Swapping residues in a minibinder for a Pandoraea secretion protein

The starting design is a 72-residue minibinder that lays its first helix across the strands of its target, a secretion system apparatus protein from Pandoraea. Every structure here is predicted, and every binding outcome is computed from those structures rather than measured.

Target sequence: MDTQTQRKLEHLFELLALPPQRVTPRMRVALGPCVLMTDVDANGVTLALTLFRRVSGAQRCLPLLLQTCVPEWSLGIPVRACVAQGRPMLIATPPIRGNSQALEWVSCLRRMRRLLERIDAQRQRETRS

Starting binder: MDLWKVIRVLRLLNEELPLGEPKFTISLNPDGTISEDQSAKWPYKPPETEEEKKKLKEVIEEAKKILSEASQ

The two are predicted to dock like this:
């Protein structure tokens, strides 16, 4: 992992208020009810966010998740969605060689997190109702 | 299923399929296999040109290869 990418990820973790920690090419970090998974390869950084636990009827959330796959929602960062093993998942692939900075990555992740948390809360209410 | 493989597949979709195009659904079955379903879950049209159809097939085949890779 190159030094520029490592510094951006360190800055991202700082902005997310995560404890100081060693940044590695593949990381999994808890963010409330969500798990952030970061993957670094030769083509860039992938930021994946999913719920920690399975959601009953998660497949029904897919149309809502797919609304994130338009440029205006993600402020130009490409985002994709799926449901895997009962877990809603969003990924973002910020361009490494553009003007993309950790602050823009945080803004995208906050939108992704809000949506997943809303889905988690709605599913819990439906189960308890 | 290996969630890192799912992440790689979703990155492939971001790299190969433009934003704002019809969104192709890849379903991950409980047994870890993938299925394509272009029509049942979307308001958007399936690929219409031969170029789009060919591109989708290529992306799906690459996604299947990623999901079928043996763990080290």
């Amino acid at each position: 992992m190159d030094t520029q990418t490592q510094r951006k990820l360190e800055h991202l973790f700082e902005l997310l208020a995560l404890p100081p920690q060693r940044v590695t090419p593949r990381m999994r970090v808890a963010l409330g009810p969500c798990v952030l998974m970061t993957d670094v390869d030769a083509n860039g950084v992938t930021l994946a966010l999913t719920l920690f636990r399975r959601v009953s009827g998660a497949q029904r959330c897919l149309p809502l998740l797919l609304q994130t796959c338009v440029p205006e929602w993600s402020l130009g960062i490409p985002v994709r969605a799926c449901v895997a093993q009962g877990r809603p998942m969003l990924i973002a692939t910020p361009p490494i060689r553009g003007n993309s900075q950790a602050l823009e990555w945080v803004s995208c992740l906050r939108r992704m997190r809000r949506l997943l948390e809303r889905i988690d809360a709605q599913r819990q209410r439906e189960t308890r109702s | 299923m290996d969630l890192w493989k799912v992440i790689r597949v979703l990155r492939l979709l971001n790299e190969e399929l433009p934003l704002g195009e019809p969104k192709f659904t890849i379903s991950l079955n409980p047994d870890g296999t993938i299925s394509e379903d272009q029509s049942a879950k979307w308001p958007y049209k399936p690929p219409e040109t031969e170029e789009e159809k060919k591109k989708l097939k290529e992306v799906i085949e690459e996604a299947k290869k990623i999901l079928s890779e043996a763990s080290q």

Along that helix, binder Leu3, Trp4 and Ile7 gather around target Met37, while binder Arg11 and Asn14 form hydrogen bonds near target Thr46, Arg80 and Thr93. Each mutant is made from the best design so far, the incumbent. All swaps are in the binder, and target residues are marked as such.

What comes of changing leucine 10 to glycine, where the helix rests on target Arg80, Cys82, Met89 and Ile91? Predicted affinity rises, and the mutant becomes the incumbent. Gly10 hardly meets the target, but Asn14 gains a hydrogen bond to the backbone of target Ile91. Removing bulk may let the helix settle closer.

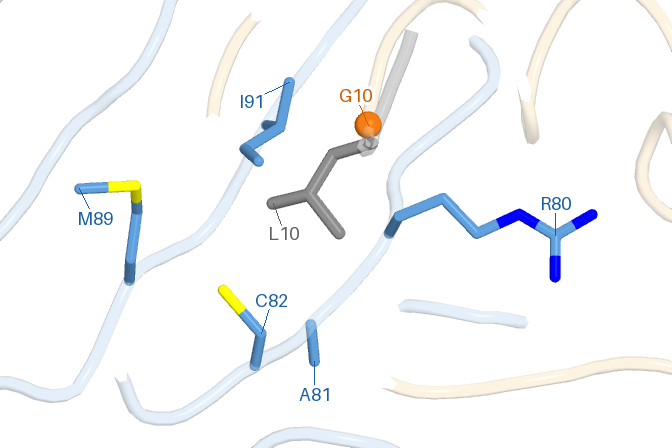
Leucine 10 to glycine near target Arg80, Cys82, Met89 and Ile91, with the old side chain gray, the new residue orange and target residues blue. Here and below, any dashes link polar atoms that lie close in one sampled model; a bond that most other predictions lack is treated as absent in the text.

What about arginine 11 to isoleucine with leucine 19 to glycine? Arg11 forms a salt bridge with target Asp41 and a hydrogen bond with target Thr46, while Leu19 touches target Cys69. Predicted affinity falls sharply. No reliable pose emerges, so the loss of arginine's polar contacts is only a plausible cause.

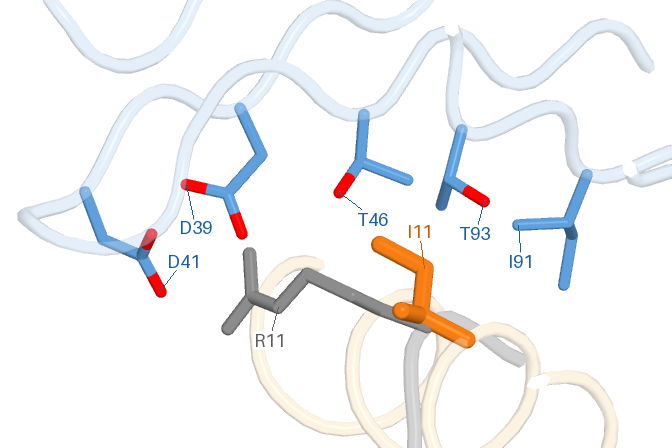
Arginine 11 to isoleucine, overlaid on the earlier pose, near target Asp41, Thr46 and Thr93.

Does tryptophan 42 to phenylalanine matter, in a loop touching target Val70? Predicted affinity holds about level, and the incumbent stays. The smaller ring meets target Cys69 instead, suggesting an adaptable contact.

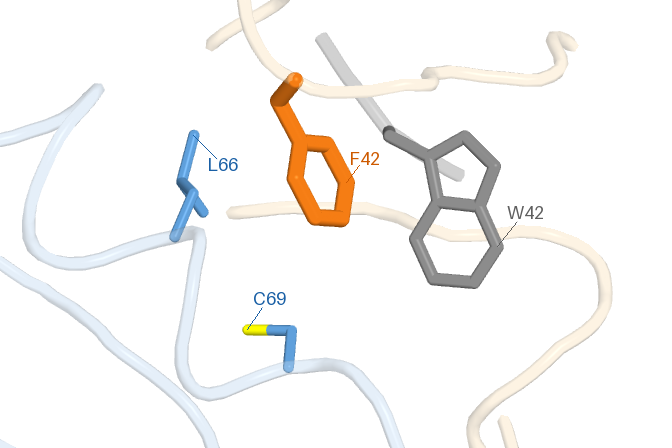
Tryptophan 42 to phenylalanine near target Leu66 and Cys69, with the old binder overlaid on the new pose.

How do leucine 3 to valine and isoleucine 7 to serine fare? Both original residues touch target Met37, with Leu3 also reaching target Met89 and Ile7 target Thr46 and Ala48. The mutant is predicted to bind more weakly. Val3 still meets target Met37, but Ser7 only grazes the strands, probably leaving a hydrophobic patch poorly covered.

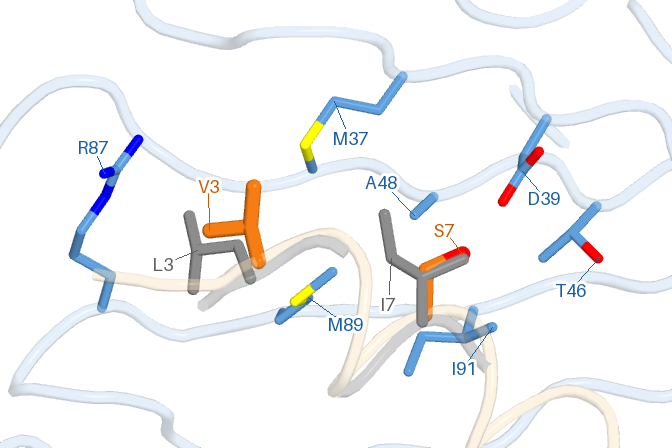
Leucine 3 to valine and isoleucine 7 to serine near target Met37, Thr46, Ala48 and Met89.

What follows from leucine 13 to isoleucine with proline 43 to isoleucine? Leu13 holds target Arg80 through packing and a backbone hydrogen bond, while Pro43 skims target Cys69. Predicted binding is little changed, and neither swap is kept. Ile13 retains the packing without the bond, and Ile43 reaches target Leu66, so losses and gains may cancel.

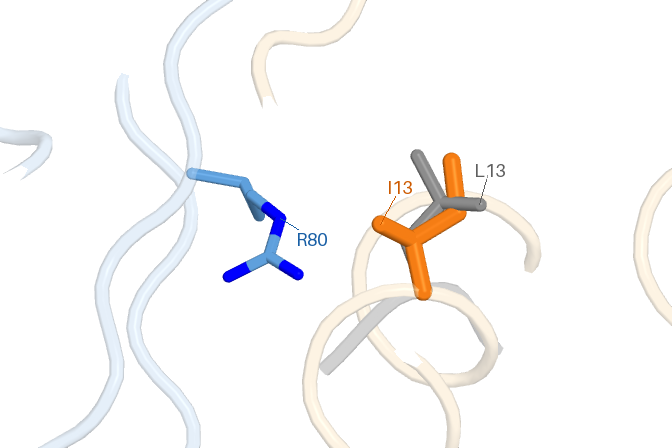
Leucine 13 to isoleucine beside target Arg80.

What happens with asparagine 14 to tryptophan and serine 39 to valine? Asn14 hydrogen-bonds to target Arg80 and Thr93 and the backbone of target Pro78 and Ile91, whereas Ser39 just brushes target Leu66. Predicted affinity falls steeply. Of those bonds, Trp14 keeps only that to target Thr93, and Val39 has no lasting contact. The lost amide network is the likelier cause.

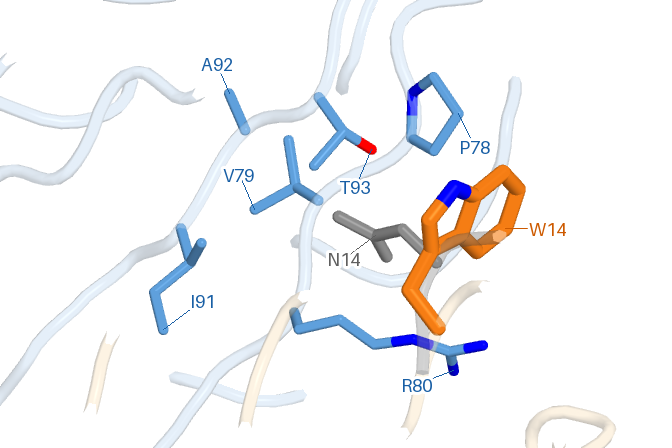
Asparagine 14 to tryptophan among target Pro78, Arg80, Ile91 and Thr93.

And leucine 13 to asparagine with isoleucine 26 to methionine? Leu13 lies against target Arg80, which Ile26 scarcely reaches. This mutant is predicted to bind far more weakly. It cannot be placed with confidence, though position 13 may need a nonpolar side chain against the arginine's hydrocarbon stem.

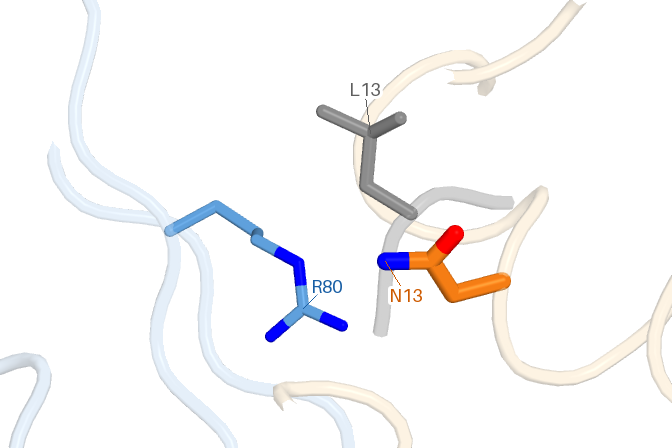
Leucine 13 to asparagine beside target Arg80.

Does serine 39 to lysine make a difference, where the loop grazes target Leu66? Predicted affinity is essentially unchanged, so the incumbent stands. Lys39 finds no stable partner, suggesting this position contributes little.

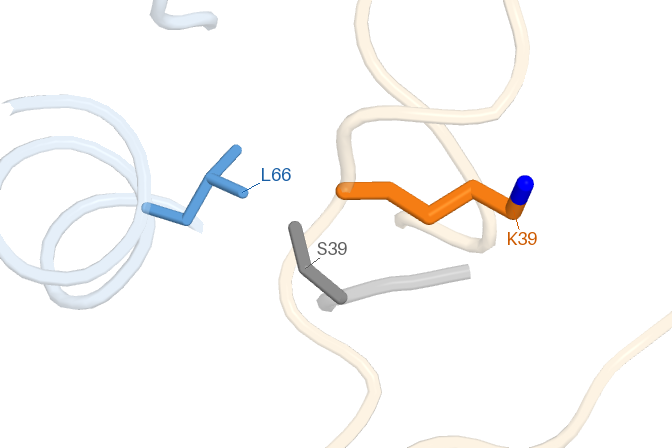
Serine 39 to lysine near target Leu66.

What does threonine 25 to isoleucine do, at a strand position in faint contact with target Arg80? Predicted binding stays about the same, and threonine remains. Ile25 leans on target Leu66, apparently to little net benefit.

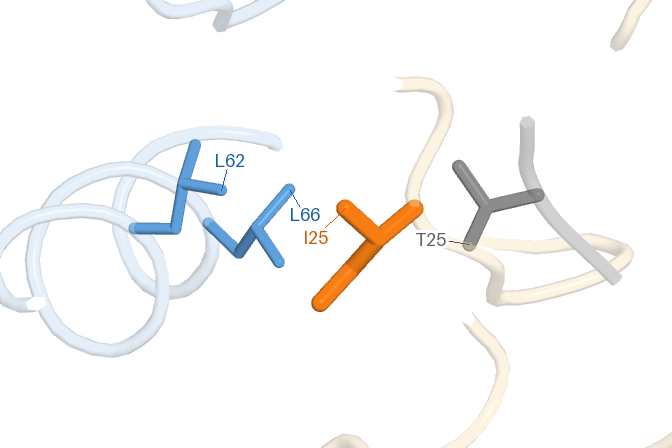
Threonine 25 to isoleucine near target Leu62 and Leu66, with the old binder overlaid on the new pose.

How does the helix take arginine 11 to asparagine with asparagine 14 to glutamate? The original pair's polar partners include target Asp41, Thr46, Arg80 and Thr93. Predicted affinity falls a long way, and no dependable pose is found. Asparagine probably lacks arginine's reach, and glutamate cannot donate hydrogen bonds as an amide does, but their effects cannot be separated.

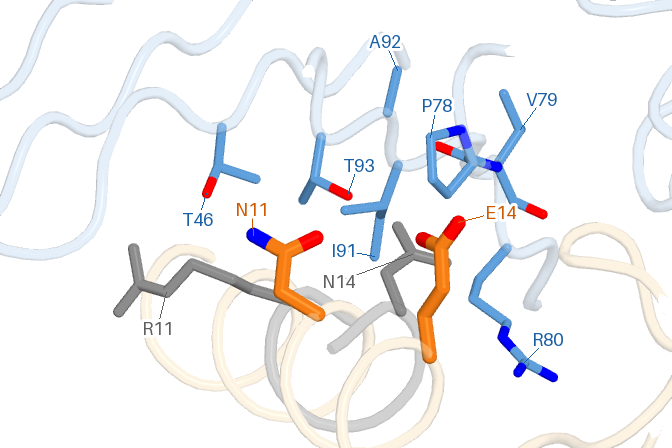
Arginine 11 to asparagine and asparagine 14 to glutamate, overlaid on the earlier pose, near target Thr46, Arg80 and Thr93.

What of glycine 10 to alanine, where the helix lightly brushes target Arg80 and Ile91? The mutant is predicted to bind more weakly. Ala10 presses on target Ile91, and Asn14 loses its bonds to the backbone of target Pro78 and Ile91. With glycine ahead of both alanine and leucine, even a methyl group seems to crowd this spot.

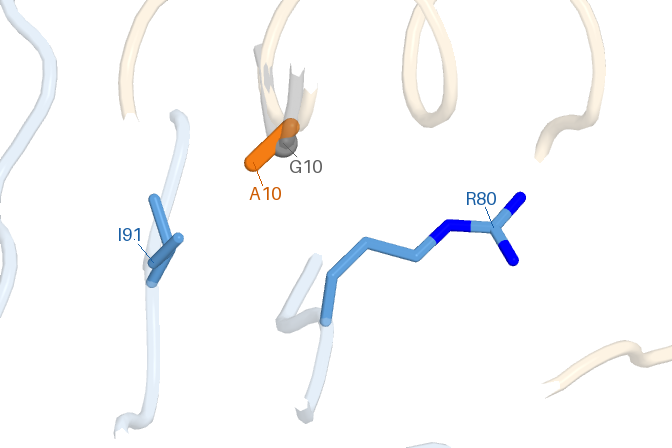
Glycine 10 to alanine beside target Arg80 and Ile91.

Where do tryptophan 4 to phenylalanine and proline 22 to asparagine lead? Trp4 sits against target Arg26, Arg28, Met37 and Asp39, while Pro22 has no consistent partner. The mutant is predicted to bind more tightly, and both swaps carry forward. Phe4 keeps those neighbours and Asn22 makes no firm contact, but Thr25 gains a hydrogen bond to the backbone of target Ala81. A better ring fit or a freer loop could be responsible.

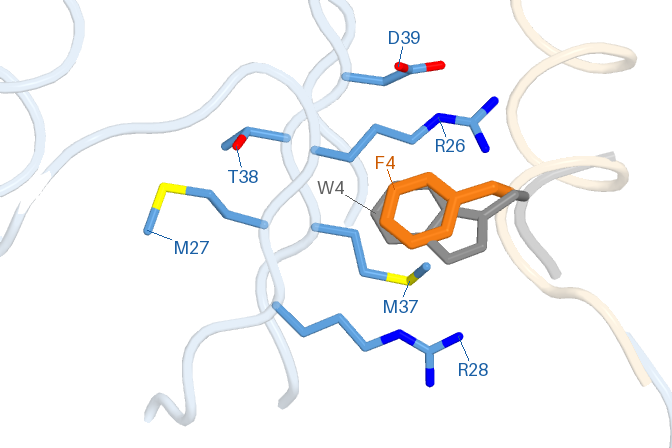
Tryptophan 4 to phenylalanine among target Arg26, Arg28, Met37 and Asp39.

What results from leucine 3 to isoleucine with leucine 19 to glutamate? Leu3 touches target Met37, and Leu19 touches target Pro71 and Pro78. Predicted affinity rises, making this the incumbent. Ile3 spans target Met37 and Met89, while Glu19 loses steady contact. The branched side chain may suit the methionines better, though neither swap is tested alone.

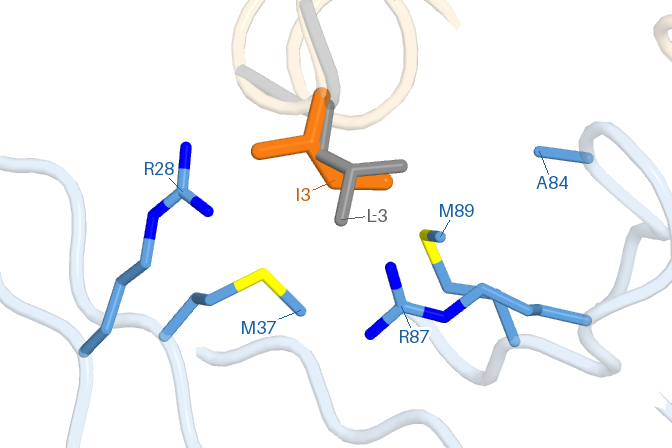
Leucine 3 to isoleucine near target Met37 and Met89.

How about lysine 41 to tyrosine with tryptophan 42 to phenylalanine, at loop positions now lacking steady target contact? Predicted affinity falls greatly. The pose shifts, with Tyr41 on target Gln59 and Val83, and Phe42 on target Arg80, Cys82 and Ile91. Met1 and Val6 lose packing, so the new contacts may come at the helix's expense.

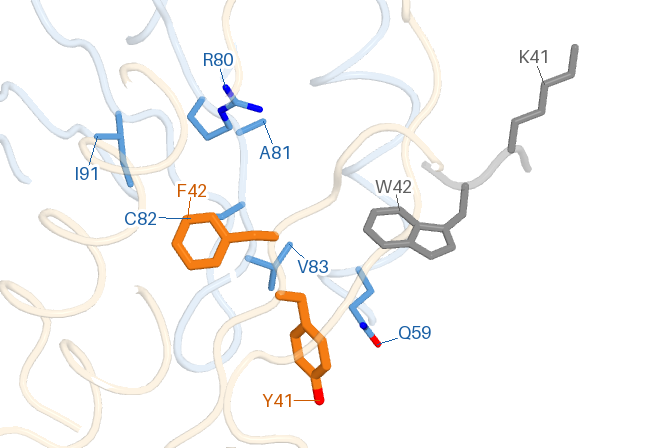
Lysine 41 to tyrosine and tryptophan 42 to phenylalanine near target Gln59, Arg80 and Val83, with the old binder overlaid on the new pose.

What if serine 39 to lysine accompanies lysine 41 to tyrosine? Neither original residue consistently touches the target. The mutant is predicted to bind much more weakly. Lys39 stays unengaged and Tyr41 meets target Leu62, while Met1 and Val6 again lose packing, which may outweigh that gain.

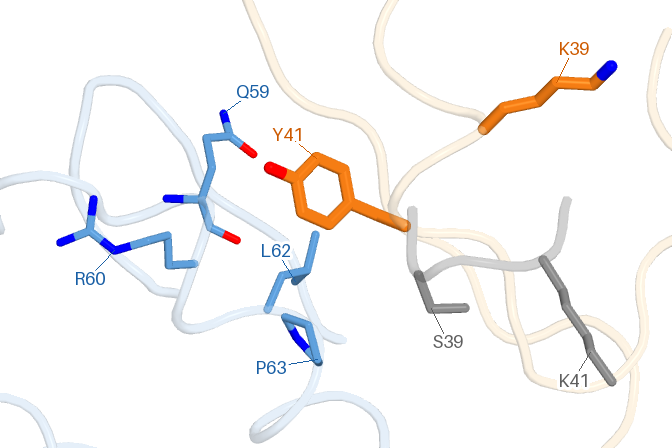
Serine 39 to lysine and lysine 41 to tyrosine near target Gln59 and Leu62, with the old binder overlaid on the new pose.

How does threonine 25 to isoleucine fare alongside alanine 70 to glutamate? Thr25 now touches target Leu66 and bonds to the backbone of target Ala81, while Ala70, in the second helix, has no regular contact. Predicted affinity falls sharply. Ile25 meets target Leu62 and Leu66 but lacks the hydroxyl for that bond. A once neutral swap may have become costly, although Glu70 could contribute without touching the target.

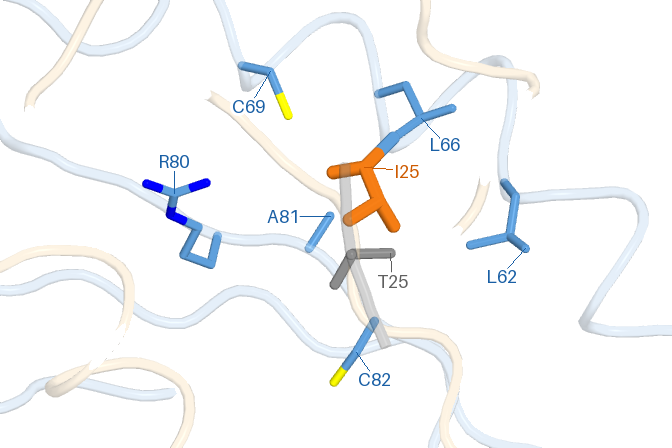
Threonine 25 to isoleucine near target Leu62, Leu66 and Ala81.

What does lysine 41 to tyrosine do alone, given that the lysine has no settled target partner? The mutant is predicted to bind far more weakly, so this swap could account for both earlier results involving it. Tyr41 makes no lasting contact, yet Met1, Val6 and Asn29 lose their holds on target Ala84, Met89 and Gln59, respectively. The contacts do not explain how the effect spreads.

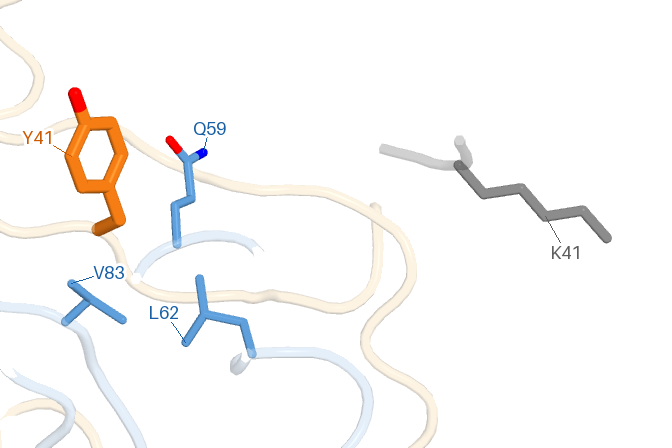
Lysine 41 to tyrosine near target Gln59, Leu62 and Val83, with the old binder overlaid on the new pose.

What comes of leucine 13 to tryptophan with asparagine 29 to serine? Leu13 holds target Arg80, and Asn29 hydrogen-bonds to target Gln59. Predicted affinity falls steeply. Trp13 keeps its partner, but Ser29 does not, and Thr25 loses its bond to target Ala81. The ring's bulk, serine's shorter reach or both may be responsible.

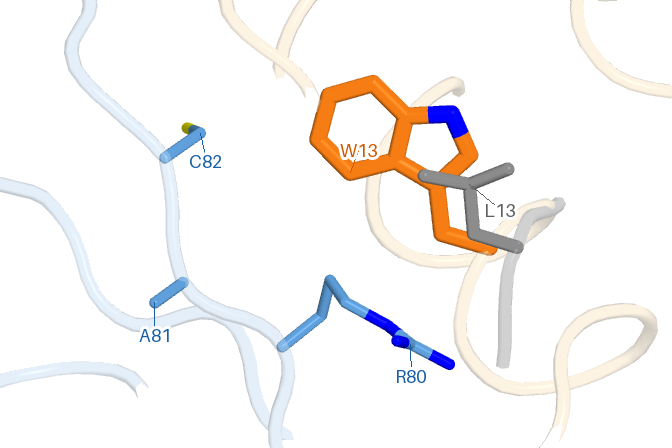
Leucine 13 to tryptophan near target Arg80, Ala81 and Cys82.

The best design overall carries leucine 3 to isoleucine, tryptophan 4 to phenylalanine, leucine 10 to glycine, leucine 19 to glutamate and proline 22 to asparagine. It is predicted to bind far more tightly than the start, with a confidently modelled interface.

Final binder: MDIFKVIRVGRLLNEELPEGENKFTISLNPDGTISEDQSAKWPYKPPETEEEKKKLKEVIEEAKKILSEASQ

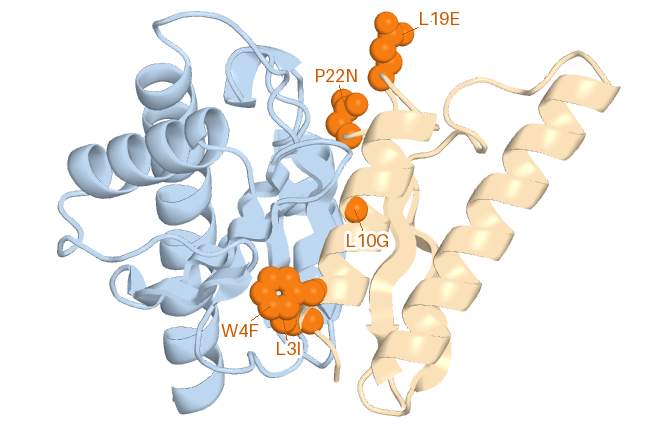
The final complex, with the target pale blue, the binder pale orange and side chains that differ from the start as orange spheres.

For this target, the predictions favor a close-lying helix that is hydrophobic at one end and polar at the other. Binder Ile3, Val6 and Ile7 cover the patch around target Met37 and Met89, and an aromatic ring at position 4 lies against target Arg26 and Arg28. Glycine suits position 10. Long, positive Arg11 and the small amide of Asn14 supply hydrogen bonds, while a medium-sized nonpolar residue at 13 rests on target Arg80. Beside the helix, binder Thr25, Ser27 and Leu28 bond to the target backbone from Ala81 to Gln85, and binder Asn29 reaches target Gln59.

The predictions most directly disfavor added bulk at binder position 10 and tyrosine at 41. Paired swaps also argue, less certainly, against serine at 7, asparagine or tryptophan at 13, and removing the hydrogen-bonding groups at 11, 14, 25 or 29 once they engage the target.